User: What is the target, and where does the nanobody sit?

Reply: It is a polymer-forming cytoskeletal protein from Gammaproteobacteria, or possibly one domain of it. The site is mostly strands, rich in charged and polar side chains. All structures and binding effects here are computed, not measured.

User: The target sequence is: MKRMNVTMQNGSVSIDGRSFTGRSICIIGDKVIVDGVEQAGELVGDIQVKVDGNVESLQTISGDVVANDIGSVTTTSGDVECQSITGNVKTISGDVRSRQIGGSVNTVSGSIKR

The starting nanobody is: QVQLVESGGGSVQAGGSLRLSCAASGRTFRLHNTAWFRQAPGKERENVAVINWNGGSTYYAESVKGRFTISRDNAKNTVYLQMNSLKPEDTAVYYCAASSSFYGDPERESSYDYWGQGTQVTVSS

Modelled complex:
Amino acid sequence: MKRMNVTMQNGSVSIDGRSFTGRSICIIGDKVIVDGVEQAGELVGDIQVKVDGNVESLQTISGDVVANDIGSVTTTSGDVECQSITGNVKTISGDVRSRQIGGSVNTVSGSIKR
Amino acid sequence: QVQLVESGGGSVQAGGSLRLSCAASGRTFRLHNTAWFRQAPGKERENVAVINWNGGSTYYAESVKGRFTISRDNAKNTVYLQMNSLKPEDTAVYYCAASSSFYGDPERESSYDYWGQGTQVTVSS
């Protein structure tokens, strides 16, 4: 069902070699939805997302994300790596690595590495 | 998390060639920029070559330009350094490094989050 939701401050998102620009980028099933508009094509295989820009908030179930700066992060099992997180991090089993984390960190079994 | 292991080092006479490999593990490696650094005895570690995460651009230090080629194969999670026309001054420990960020100067060590243990290259005259 819903696999990932990225709320952008600025920039673009690369998924499966395709670039998407918008404020809300969601992945539902194998489809990318940008600002409520379903994009052509289907995603294949594991979801890995590279963000060139700043993210206000990131929620992911199992998709992995690499970004520069993120406001807040919630993950179930997807791994998240970035340079800074200004707000809170919540994970169940996904690993999160960031050089800086400004807010609170809550994890069940996921590793948090600075 | 990304882990990097270099291989392909060894001894070779000047004018020879070697191909270094950097095998990566980790689910997000193909989203990382990658570089080769080297450190000769008594010297600071220096950048040799950089390749961005999608392979679209490369950079080379002036001392190796035209002789070394960096490439990547994301299907195999591997980055290569083809070293041709080797000189004694290329003798060093070569390190693979990876960065998740678009920020920073790609020539600086501080721009890279992950490092391998290094592989020795010795070029005799």
């Amino acid at each position: 069902m819903k696999r990932m939701n990225v709320t952008m401050q600025n920039g673009s998102v690369s998924i499966d070699g395709r670039s998407f620009t918008g404020r809300s980028i969601c992945i539902i099933g194998d489809k990318v939805i940008v600002d409520g508009v379903e994009q052509a094509g289907e995603l294949v295989g594991d979801i890995q997302v590279k963000v060139d820009g700043n993210v206000e908030s990131l929620q992911t179930i199992s998709g992995d994300v690499v970004a520069n700066d993120i406001g807040s992060v919630t993950t179930t099992s997807g791994d998240v790596e970035c340079q800074s997180i200004t707000g809170n991090v919540k994970t169940i089993s996904g690993d999160v690595r960031s050089r800086q984390i400004g807010g609170s960190v809550n994890t069940v079994s996921g590793s948090i590495k600075r | 998390q990304v882990q990097l292991v270099e291989s392909g080092g060894g001894s070779v006479q000047a004018g020879g060639s070697l191909r270094l490999s950097c095998a990566a593990s980790g689910r997000t490696f193909r989203l990382h920029n990658t570089a080769w650094f080297r450190q000769a005895p008594g010297k600071e570690r220096e950048n040799v070559a950089v390749i961005n995460w999608n392979g679209g651009s490369t950079y080379y230090a002036e001392s190796v330009k035209g002789r070394f080629t960096i490439s990547r194969d994301n299907a195999k999670n591997t980055v290569y350094l083809q070293m041709n026309s080797l000189k004694p001054e290329d003798t060093a420990v070569y390190y693979c490094a990876a960065s998740s960020s678009f920020y920073g100067d790609p020539e600086r060590e501080s721009s890279y989050d992950y490092w391998g243990q290094g592989t020795q290259v010795t070029v005799s005259s």

Numbering runs sequentially along each chain. Is T28I+S101D+F102L+S111N a stronger binder than the start, or a weaker one?

Reply: Stronger, by prediction, so it becomes the working design. In CDR1, the larger I28 keeps touching target D64 and V66 and also reaches E81. In CDR3, D101 adds a hydrogen bond to target N68, L102 preserves phenylalanine's contacts, and N111 bonds through its backbone to target R99. Binder Y103 gains hydrogen bonds to target D52 and the G53 backbone. No substitution can be credited alone.

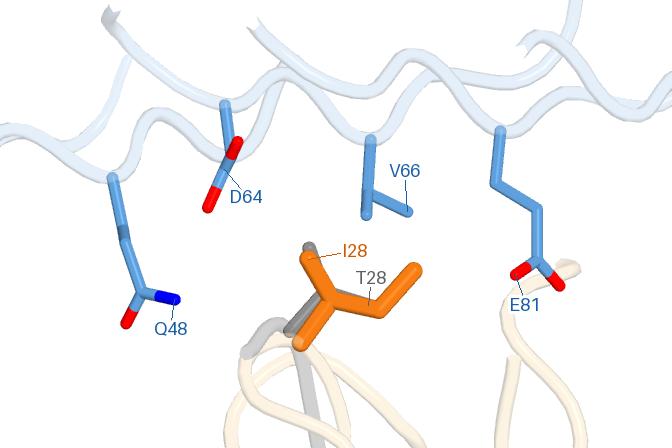
T28I near target D64, V66 and E81, with the old side chain gray, the new orange and target residues blue. Throughout, dashed lines are the polar contacts of just the one model drawn; the description keeps to bonds found in a majority of the models.

User: Could D113Y+Y114W cost the binder some grip?

Reply: Yes, the predicted grip loosens. W114 keeps tyrosine's contacts with target E81 and R97, but Y113 gives up a salt bridge to target R99. That pairing may matter more than removing an acid near target E81.

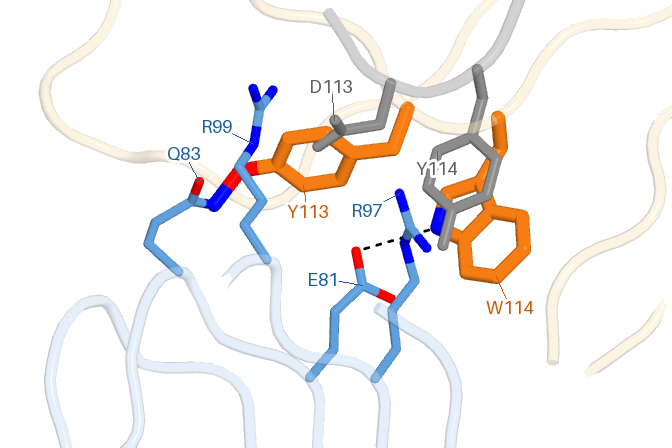
D113Y+Y114W beside target E81, R97 and R99.

User: Evaluate W53F+L102T+Y103W+S110R: better, worse or equivalent?

Reply: Much worse, as modelled. F53 in CDR2 no longer reaches target S14, T102 loses target D52 and N68, and W103 lacks tyrosine's hydroxyl and its hydrogen bonds. R110 only grazes target R99.

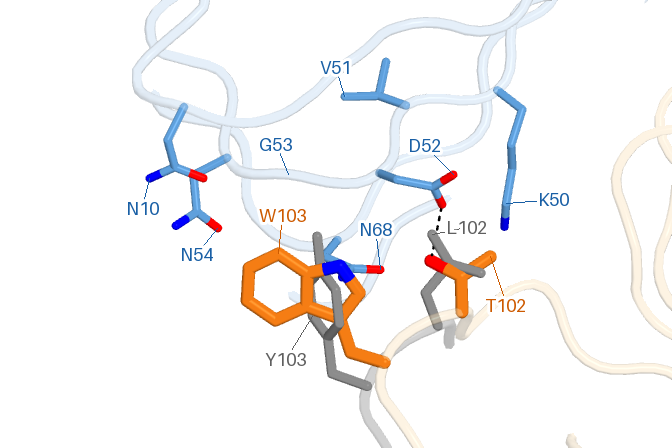
Y103W and L102T near target K50, D52, G53 and N68.

User: Which describes D101F+Y103F, stronger or weaker?

Reply: Weaker, in the prediction. Both lose their polar groups, and with them the hydrogen bonds to target N68, D52 and G53. The rings still touch the target, but apparently cannot compensate.

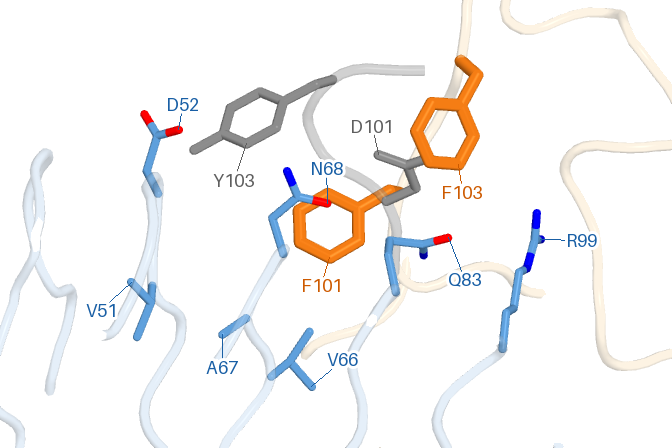
D101F+Y103F near target D52, N68 and Q83.

User: Could R30K+W53N loosen the hold?

Reply: Yes, a large loss is predicted. K30 drops arginine's hydrogen bond to target Q48. N53 bonds to target K50, but gives up the ring that lay against S14 and K50, which may be a poor trade.

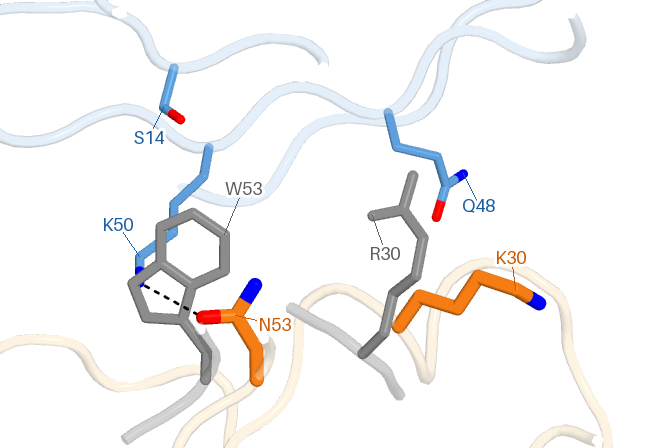
R30K+W53N beside target S14, Q48 and K50.

User: How does R27Y+R30A+S100T+D113S rate?

Reply: Far worse, with no reliable complex predicted. It removes the binder charges that paired with target D64, D79 and R99, and alters contacts with target Q48, E81 and Q83. The cause cannot be isolated.

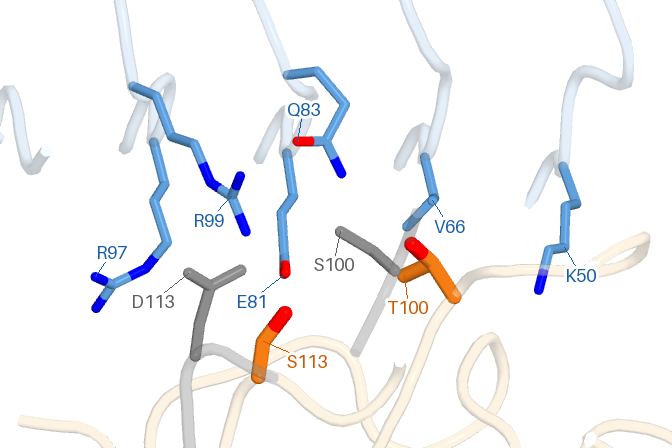
S100T and D113S near target E81, Q83 and R99.

User: Is L102P+Y103I+N111S+Y114S stronger or weaker?

Reply: Much weaker by prediction, and its placement is uncertain. Both tyrosines that bonded to target D52 and E81 are gone, and proline may distort the backbone that met target N68.

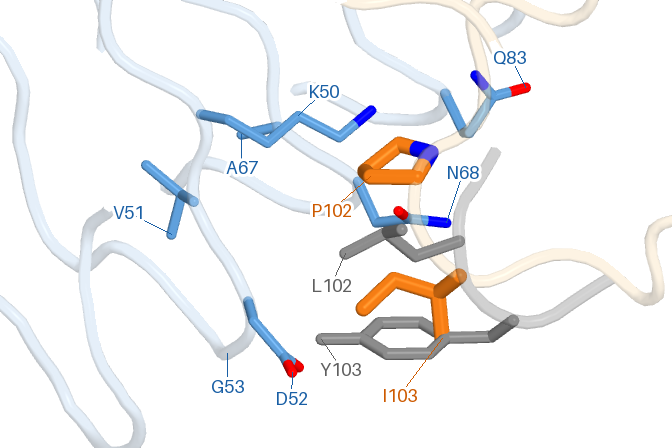
L102P and Y103I, laid onto the working design's pose, near target K50, D52 and N68.

User: Could L102I+Y103F+S110Y+Y114K cost grip?

Reply: Yes, the expected grip loosens greatly, with no dependable binding arrangement. The same tyrosine hydroxyls disappear, and K114 would put positive charge near target R97, though its effect is unresolved.

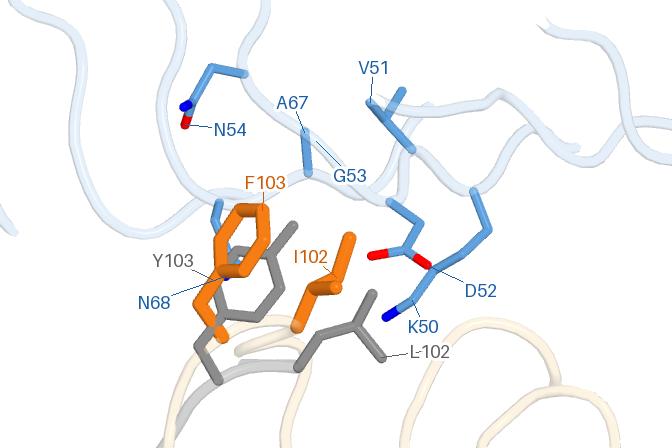
L102I and Y103F near target K50, D52 and N68.

User: Evaluate L31Y+Y114E.

Reply: A far worse predicted binder, without a trustworthy fit. Tyrosine may crowd the spot leucine fills among target Q48, K50 and V66, while E114 would face the like-charged target E81.

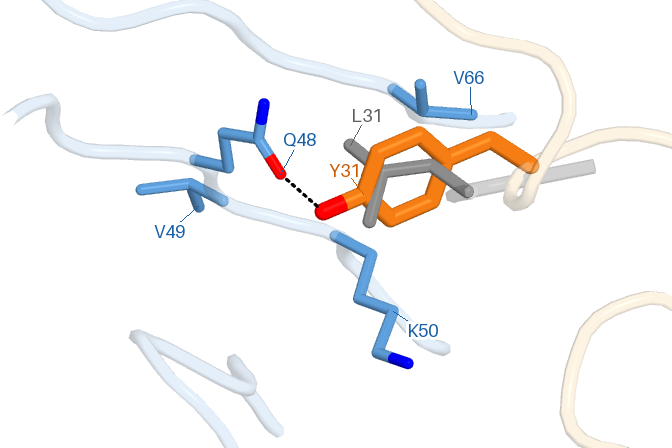
L31Y among target Q48, K50 and V66.

User: Which describes N111T+Y112Q, stronger or weaker?

Reply: Stronger, as computed, and it becomes the working design. T111 keeps the backbone bond to target R99, and the backbones of binder S110 and Q112 now join in, suggesting a better-seated loop. Binder I28 reaches target D79, while binder R27 loses its salt bridges, which therefore seem dispensable.

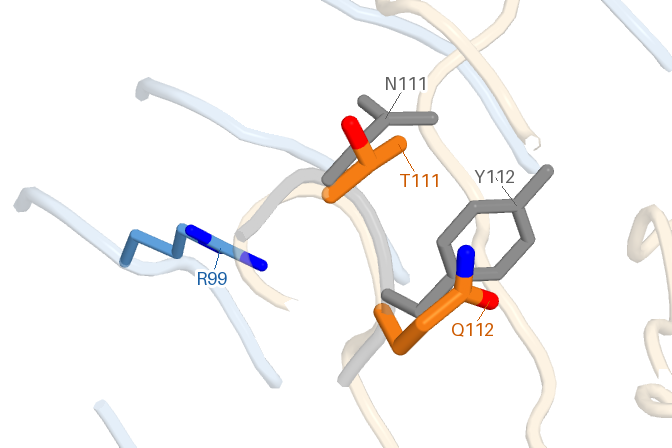
N111T+Y112Q beside target R99.

User: Could S100W+D113Q weaken the grip?

Reply: Yes, sharply, and the prediction finds no convincing complex. Tryptophan may not fit where serine bonded to target K50 and Q83, and neutral Q113 cannot form the salt bridge to target R99.

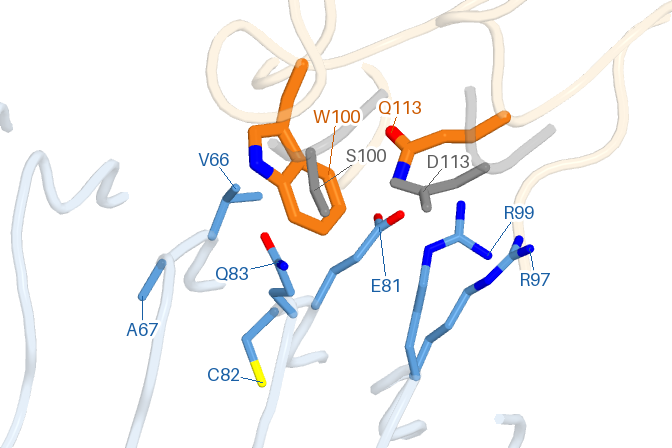
S100W+D113Q near target E81, Q83 and R99.

User: Is W53Y+D113W better, worse or equivalent?

Reply: Predicted to be far worse, with no settled position on the target. The ring that spanned target S14 and K50 shrinks, and target R99 loses its acidic partner. Either could contribute.

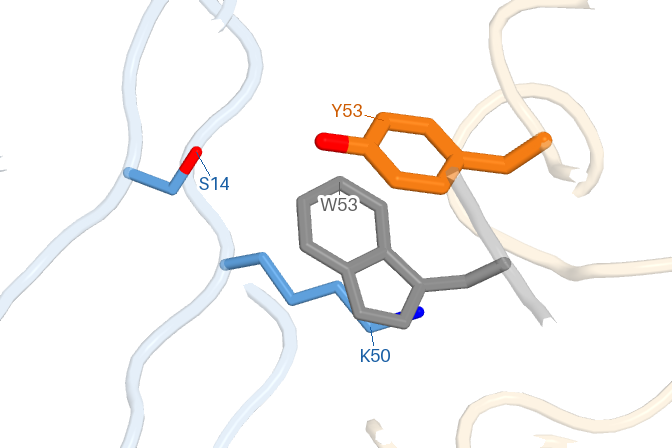
W53Y beside target S14 and K50.

User: Does Y103K+Y114T make a stronger or weaker binder?

Reply: A much weaker one, as modelled. K103 finds a salt bridge with target D69 but abandons D52 and G53. The short T114 loses touch with target E81 and R97, so the new charge pair seems insufficient.

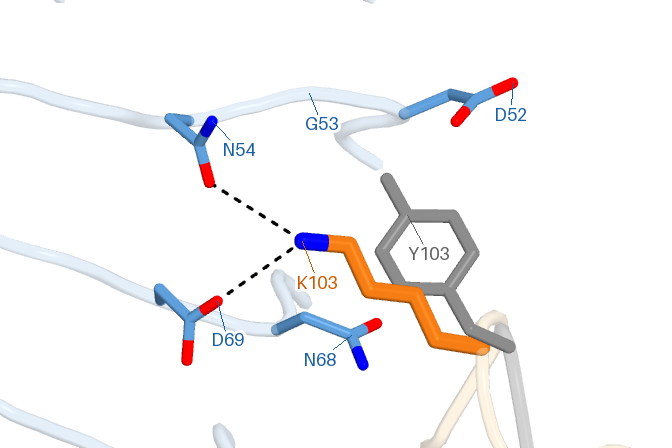
Y103K near target D52, N68 and D69.

User: Could D101L+L102F cost some grip?

Reply: Yes, a great deal is predicted to go. L101 loses the hydrogen bond to target N68 and the contact with Q83. F102 still lies against target K50 and D52, but its backbone lets go of N68, plausibly because the loop shifts.

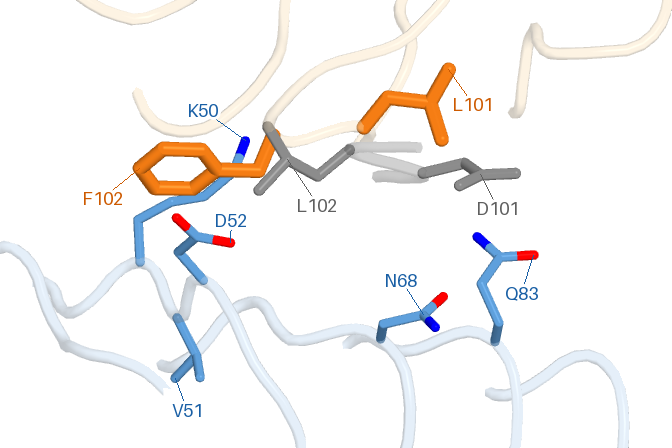
D101L+L102F near target K50, D52, N68 and Q83.

User: Evaluate L31M+W53F+S100G+D101Q.

Reply: Far worse, by prediction. M31 touches more of the target, but F53 loses target S14, G100 loses the bond to target Q83, and Q101 bonds to Q83 instead of N68. Broader contact does not guarantee a gain.

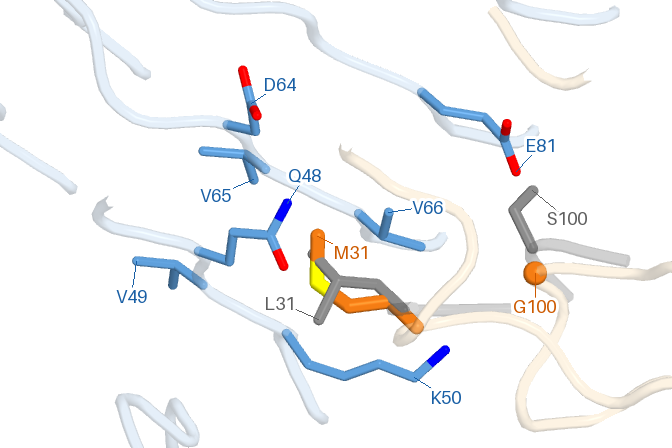
L31M and S100G near target Q48, K50, V66 and E81.

User: Is L31P+H32N+D101N+Y114L stronger or weaker?

Reply: Much weaker in the modelling, which cannot place it reliably. Proline lacks a backbone NH and may disturb the main-chain pairing at target K50. Binder H32 and Y114, which both bonded to target E81, are also replaced.

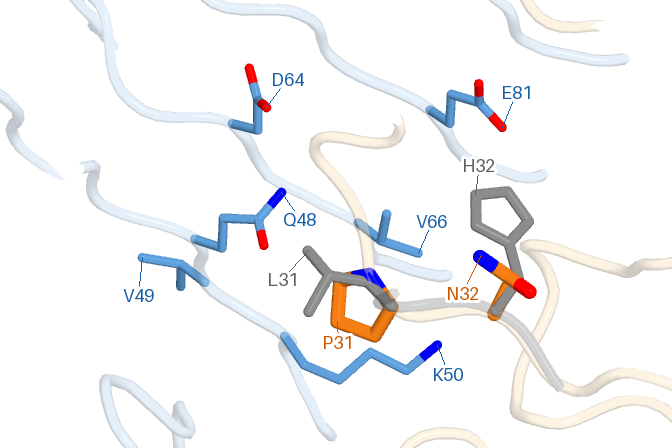
L31P and H32N, laid onto the working design's pose, near target K50, V66 and E81.

User: Could L102R+Y103E loosen the grip?

Reply: Yes, the predicted loss is large. R102 merely brushes target N68, and E103 makes no lasting contact. Like charges may be responsible, since the old residues met target K50 and D52, respectively.

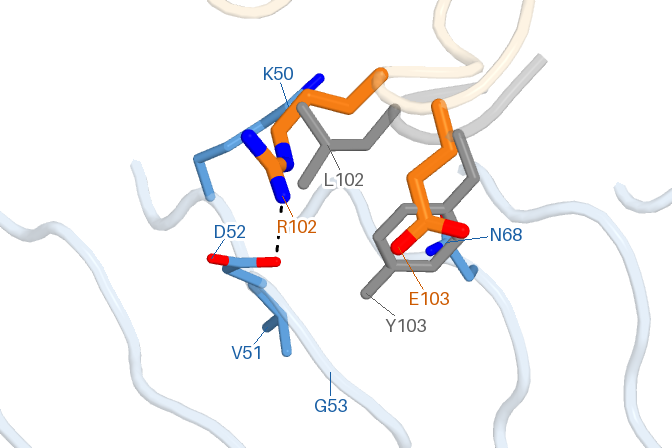
L102R+Y103E near target K50, D52 and N68.

User: Which design is best overall?

Reply: The one carrying T28I+S101D+F102L+S111T+Y112Q. It is predicted to bind far better than the start, with a confidently modelled interface.

Its sequence is: QVQLVESGGGSVQAGGSLRLSCAASGRIFRLHNTAWFRQAPGKERENVAVINWNGGSTYYAESVKGRFTISRDNAKNTVYLQMNSLKPEDTAVYYCAASSDLYGDPERESTQDYWGQGTQVTVSS

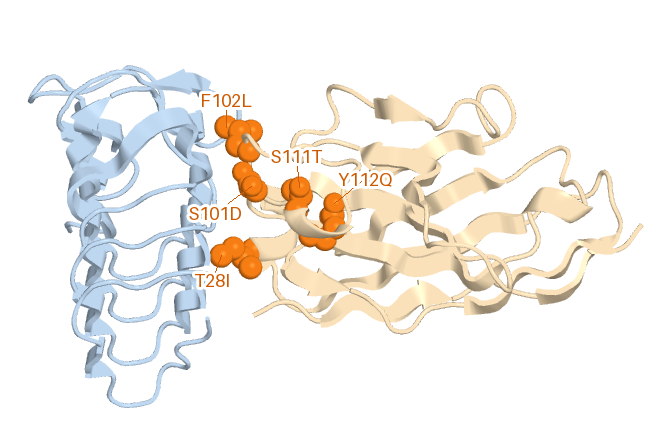
The final complex, with the target pale blue, the binder pale orange and side chains differing from the start as orange spheres.

User: What does this target want from a binder?

Reply: The predictions favor moderately sized hydrophobic residues at binder 28 and 31, over target V66, and at 102, against target K50 and D52. They favor tryptophan at 53, spanning target S14 and K50, and a small serine at 100.

Polar contacts carry much of the rest: binder D101 to target N68, Y103 to target D52 and G53, and H32 and Y114 to target E81. Target R99 is best met by binder D113 and the backbone of binder 110 to 112.

The predictions disfavor replacing either of those tyrosines, removing the acids at 101 or 113, shrinking W53, and putting proline at 31 or 102. Since substitutions always come in groups, each single-position preference remains an inference.